The target is a DUF1508 domain-containing protein from the Rhizobium/Agrobacterium group.

Target sequence: MSSLSGYETHEGLSVRVEIFQIAGTDHWWLEVIDTNGRLTRWDAPFASEKDAYLEFCATVVIEGMREFTQ

Starting minibinder: MKISLKTIEKRLTKSFKKEMKKYLALIKEKGAPASKAALSKFAKFLAKAAHQLDESGLSSEEEYKILKIIVKFLYEFKEASKKIEKQ

Structure prediction before any mutation:
Amino acid sequence: MSSLSGYETHEGLSVRVEIFQIAGTDHWWLEVIDTNGRLTRWDAPFASEKDAYLEFCATVVIEGMREFTQ
Amino acid sequence: MKISLKTIEKRLTKSFKKEMKKYLALIKEKGAPASKAALSKFAKFLAKAAHQLDESGLSSEEEYKILKIIVKFLYEFKEASKKIEKQ
Repeated sequence: MSSLSGYETHEGLSVRVEIFQIAGTDHWWLEVIDTNGRLTRWDAPFASEKDAYLEFCATVVIEGMREFTQ
Repeated sequence: MKISLKTIEKRLTKSFKKEMKKYLALIKEKGAPASKAALSKFAKFLAKAAHQLDESGLSSEEEYKILKIIVKFLYEFKEASKKIEKQ
């Protein structure tokens, strides 16, 4: 689990960001879990934990936090 | 790596400001419909810079500092685009 993982609060909404690596690979995965347990999962890996974190931030800025909630 | 962190920060900041101005000008010209596409293109530009951090020879602490600058510009772009859309 990356140190960039954690809870993120934006627009008055909170989600848990999980950035993790599958053992034996250089591939990083990004998942976002809202307060109701809704899971948003990216279907392609990232080359780095920083790339994954920036993708989360970009999604917040472009689409908004509502993208992660139902 | 012989190039200092401060030099890298200055180069990136200058580059990010220039690129941001380009996409903000597009939003101002084409209006709100262009905003999402411009945000996406600017975010991809910033992601390329973030990817290069892993190949830079910087320490983890130095890379984190550059990442915070990248994230700062992403939010600054969003705020600037909102001001243009209010006009």

Every structure and effect on binding described here is a computed prediction, plausible perhaps, but not measured.

The first mutant, Y75K, ranks lower than the starting design. Y75, on the binder's third helix, rests its ring against the target's H10 and V61, whereas lysine only grazes them. A thin, charged side chain seems a poor substitute for that broad surface.

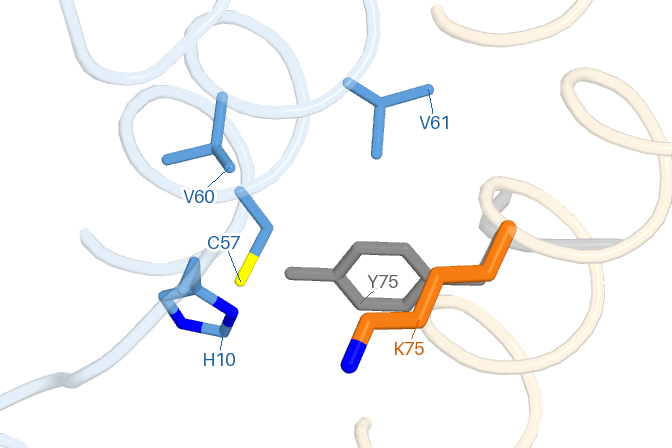
Y75K beside target H10, C57, V60 and V61, with the old side chain in gray, the new one in orange and target residues in blue. Only one of the repeated predictions is pictured each time, with dashes for its possible hydrogen bonds; a bond that most other predictions lack is treated as absent in the text.

Next door, L74M leaves predicted binding about unchanged. Leucine sits against the target's C57, A58 and V61, while methionine keeps C57 and reaches toward target L54, which binder I70 stops touching. This looks like an even trade of hydrophobic contacts, and leucine stays.

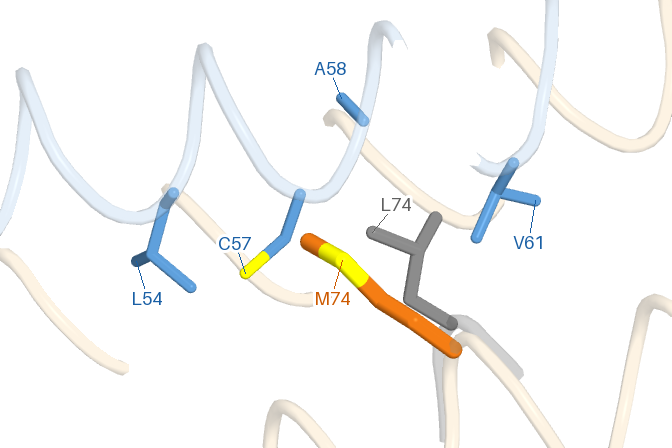
L74M with target L54, C57, A58 and V61.

Combining L74M with L53Q, on the second helix, also makes no real difference in silico. Binder L53 only brushes the target's K50, and glutamine finds no lasting partner. The methionine now lies against just target C57. Target K50 gains a hydrogen bond to the backbone of binder A50 but loses its salt bridge to binder E63. Neither swap is kept.

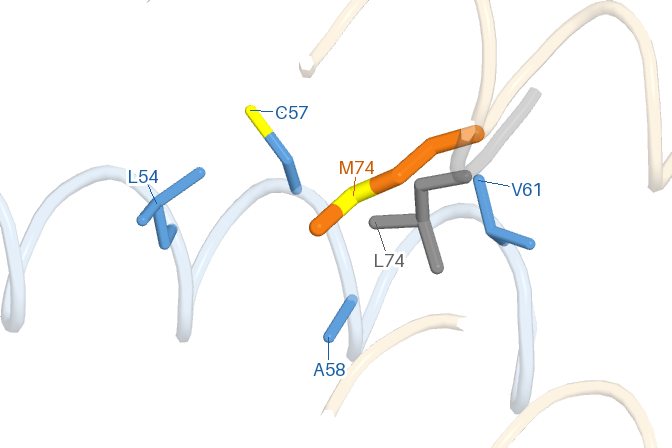
L74M in the double mutant, with target L54, C57, A58 and V61.

The L67Y mutant is a far poorer predicted binder. L67, on the third helix, nestles against the target's L4 and K50. With tyrosine there, the binder cannot be placed reliably on the target, so there are no new contacts to read. The ring may be too bulky for the space.

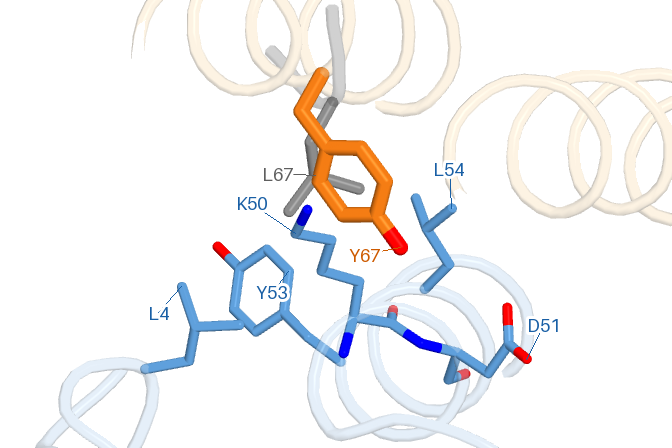
L67Y among target L4, K50, D51, Y53 and L54.

On the second helix, K36Y is predicted to impair binding. The lysine both leans on the target's I62 and forms a salt bridge with the target's E63. Tyrosine keeps the I62 contact and offers that glutamate a hydrogen bond instead, which suggests that the positive charge is worth having.

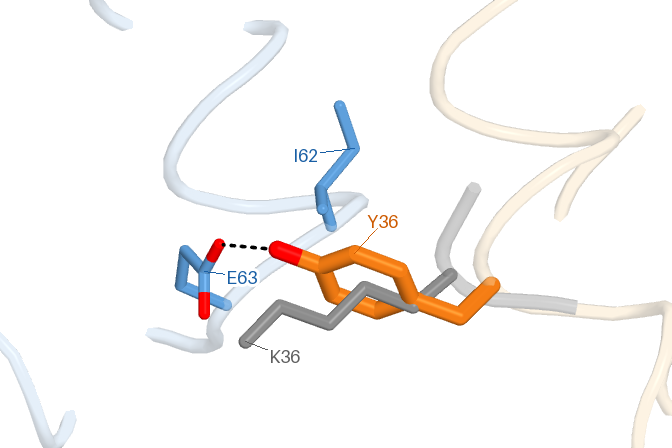
K36Y with target I62 and E63.

L74E underperforms in silico. Of leucine's partners on the target, C57, A58 and V61, glutamate retains only V61, and the salt bridge from binder E63 to target K50 also disappears. Since methionine is tolerated here, the likely problem is putting a charge against a nonpolar patch.

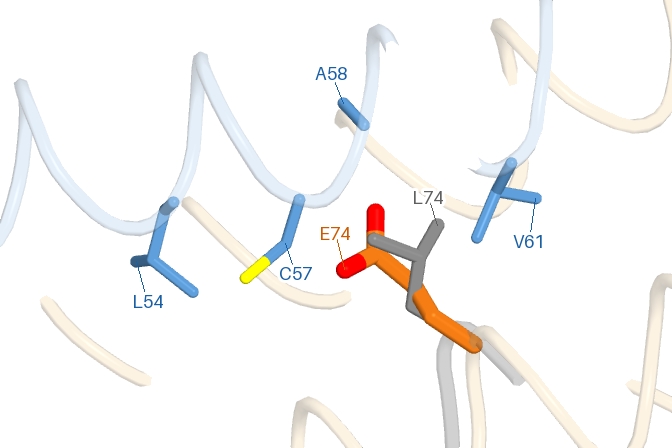
L74E with target L54, C57, A58 and V61.

With S40P, in the second helix, predicted binding is reduced. Proline makes fuller contact with the target's I62 than serine does, and binder K78 gains a salt bridge to target E11, but binder K36 loses its hold on target I62 and E63. Proline lacks the backbone NH that a helix uses for hydrogen bonding, so it may distort the turn that positions K36.

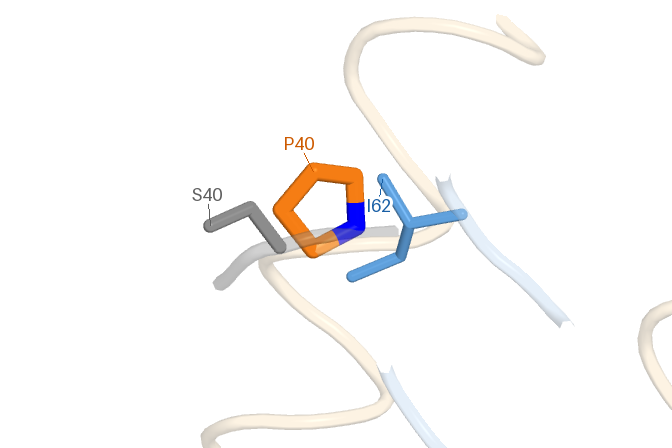
S40P next to target I62.

The I70Y mutant ranks lower than the starting design. Both isoleucine and tyrosine reach from the third helix to the target's L54, so the contacts do not explain the drop.

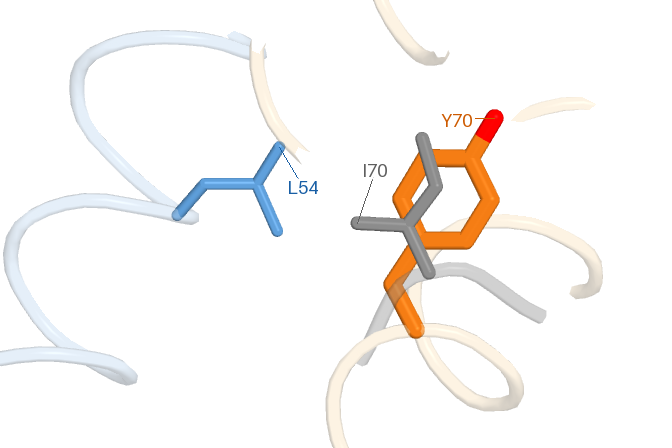
I70Y next to target L54.

Reversing a charge on the third helix with K78E gives a poorer predicted binder. Lysine lies along the target's V61 and donates a hydrogen bond to its backbone. Glutamate still touches V61, but it loses that bond and brings a negative charge close to the target's E11. Either effect could contribute.

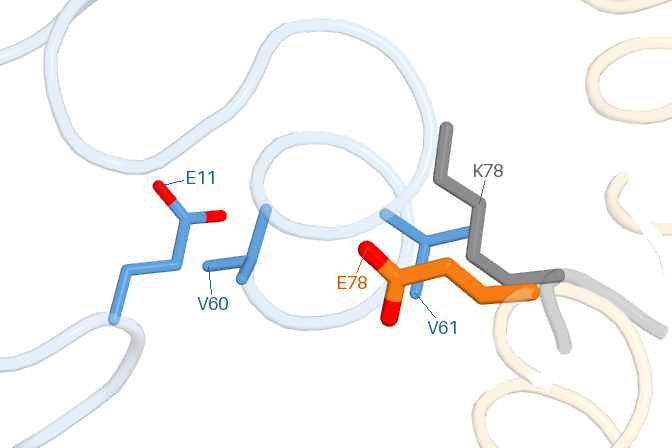
K78E with target E11, V60 and V61.

L67E sharply reduces predicted binding. Where leucine fits against the target's L4 and K50, glutamate yields no dependable bound structure, even though K50 might seem an inviting partner for an acid. Taken with L67Y, this suggests the position needs a hydrophobic side chain of moderate size, which can pack against the hydrocarbon stretch of a lysine.

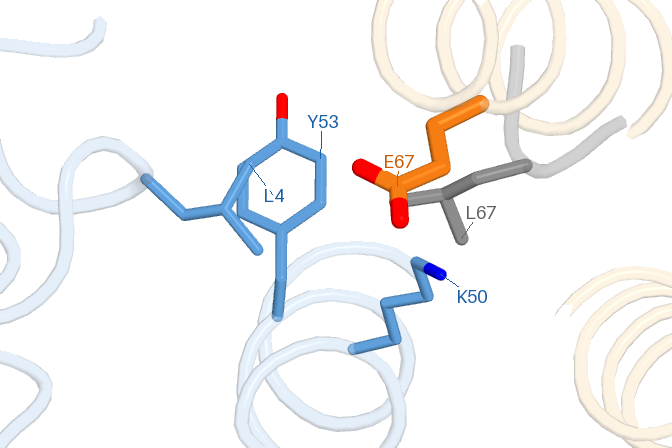
L67E with target L4, K50 and Y53.

Back at binder position 75, Y75N underperforms in silico. The ring that meets the target's H10 and V61 is gone, and the arrangement of the complex becomes uncertain. Like lysine, the small, polar asparagine probably cannot supply the packing that an aromatic side chain does.

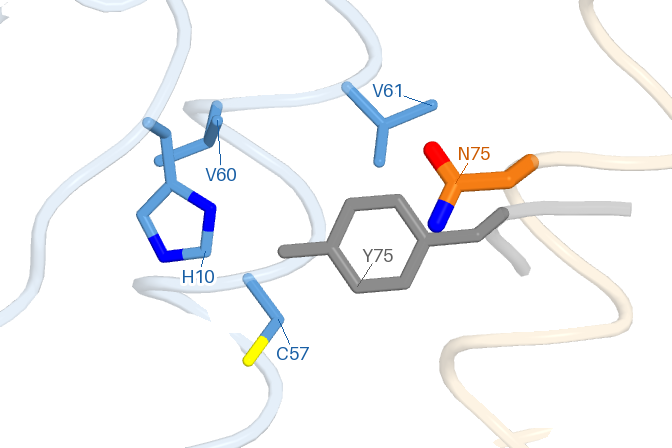
Y75N with target H10, C57, V60 and V61.

The binder swap E63M ranks far lower. This glutamate, early in the third helix, lies against the target's K50 and forms a salt bridge with it. Methionine cannot pair with the charge, and the mutant has no trustworthy docked position. The lost bridge may be only part of the reason, since the mutant with L53Q and L74M loses it too and holds its rank.

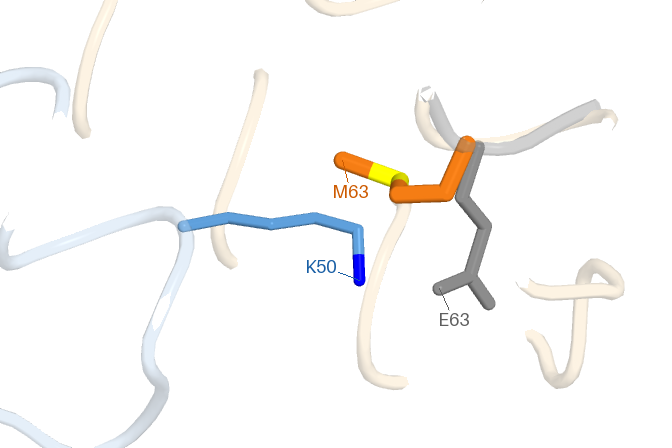
E63M laid onto the earlier design's pose, beside target K50.

Y75F outperforms the starting design in silico. Removing the hydroxyl leaves a ring that still meets the target's H10 and V61 and now also settles against C57 and V60. This mostly nonpolar patch appears to prefer a purely hydrophobic ring, which also fits the lysine and asparagine results. The mutant becomes the best design so far, and F75 is carried forward.

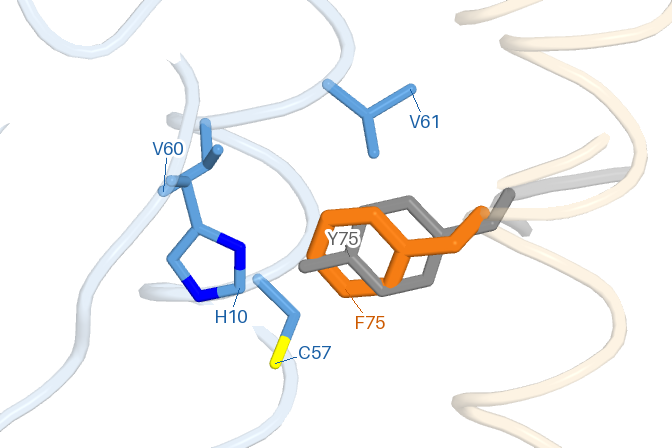
Y75F with target H10, C57, V60 and V61.

On that background, E63L and K78M together are predicted to impair binding severely. They remove the binder side chains that form a salt bridge with target K50 and a hydrogen bond with the backbone of target V61, and no reliable complex emerges. The earlier E63M result makes position 63 a suspect, but the blame cannot be divided between these swaps. Both are dropped.

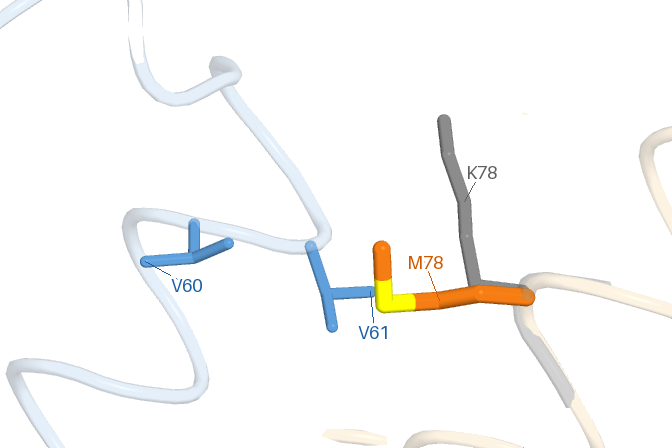
K78M from the double mutant, laid onto the earlier design's pose beside target V60 and V61.

D54A, on the second helix, ranks about level with the best design so far. The aspartate sits near another negative charge, the target's D51, while alanine makes no consistent contact with the target. Removing the likely repulsion is apparently not enough by itself, and the swap is not kept.

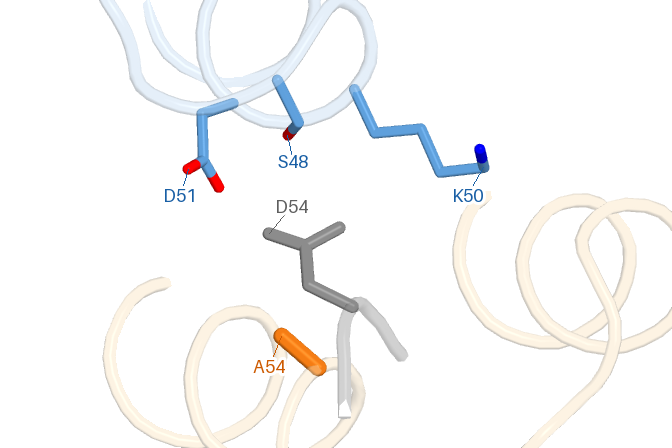
D54A with target S48, K50 and D51.

Predicted binding is improved by L39K, also on the second helix. Lysine touches the target's V61 and I62 just as leucine does, presumably through its hydrocarbon stem. Elsewhere, binder L67 picks up target L54, and binder K78 exchanges its hydrogen bond to the V61 backbone for a salt bridge with target E11. The gain may therefore be indirect, as the contacts at position 39 do not account for it. K39 joins F75 in the best design so far.

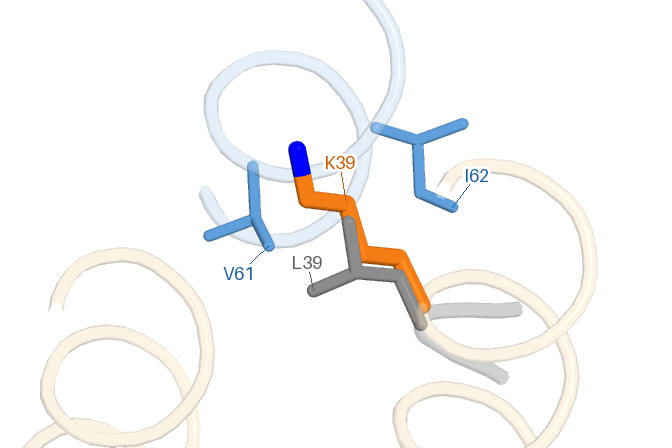
L39K with target V61 and I62.

Adding A50L and D54Y together on the second helix makes a better predicted binder. Binder A50 scarcely reaches the target's K50 and L54, while leucine rests against both. In the best design so far, binder D54 has a salt bridge to target K50 but lies near the like charge of target D51. Tyrosine gives up that bridge, lies against D51 and forms hydrogen bonds with both D51 and target S48.

Nearby, binder H51 gains packing and a hydrogen bond with target D51, and binder S60 gains a hydrogen bond to target K50, though binder L67 loses target L54. Fuller packing and better polar pairing plausibly both help, but neither swap is tested alone. Both are kept.

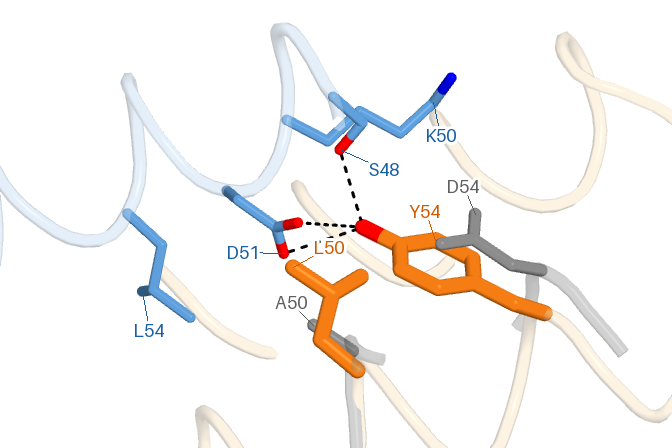
A50L and D54Y with target S48, K50, D51 and L54.

The best design overall carries L39K, A50L, D54Y and Y75F. It ranks far higher than the starting design, and its interface is predicted with confidence.

Final sequence: MKISLKTIEKRLTKSFKKEMKKYLALIKEKGAPASKAAKSKFAKFLAKALHQLYESGLSSEEEYKILKIIVKFLFEFKEASKKIEKQ

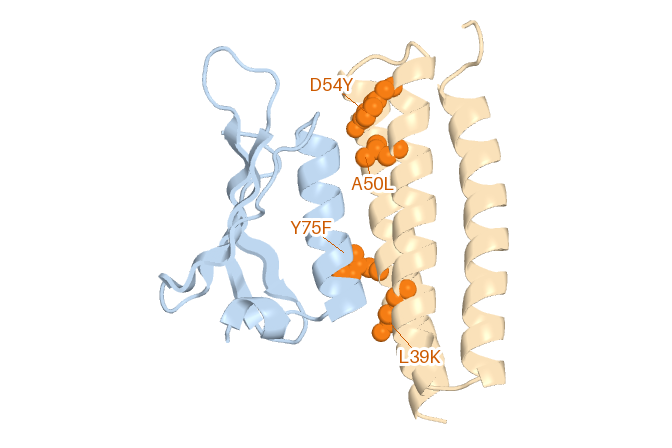
The whole final complex, with the target in pale blue, the binder in pale orange and the side chains that differ from the start as orange spheres.

For this target, the predictions favor a hydrophobic stripe along the binder's third helix. Y64 and L67 cover target L4, I70 meets target L54, V71 meets target Y53 and C57, and L74 and F75 share the target surface from C57 to V61. Position 67 does far better with leucine than with tyrosine or glutamate, and position 70 prefers isoleucine to tyrosine. Position 74 accepts leucine or methionine. Position 75, which also reaches target H10, does best with phenylalanine among the residues tried.

Around that stripe, the predictions favor complementary charges: glutamate at binder position 63 for target K50, lysine at 36 for target E63, and lysine at 78 for target E11. Lysine also suits binder position 39, beside target V61 and I62. Further along the second helix, leucine at 50 and tyrosine at 54 are favored as a pair, joining binder H51 to cover the target's S48, K50, D51 and L54.

The changes to avoid, on these predictions, are charged or small polar residues in the hydrophobic stripe, tyrosine at binder position 67 or 70, proline at 40, and swaps that remove or reverse the binder's charges at 36, 63 and 78.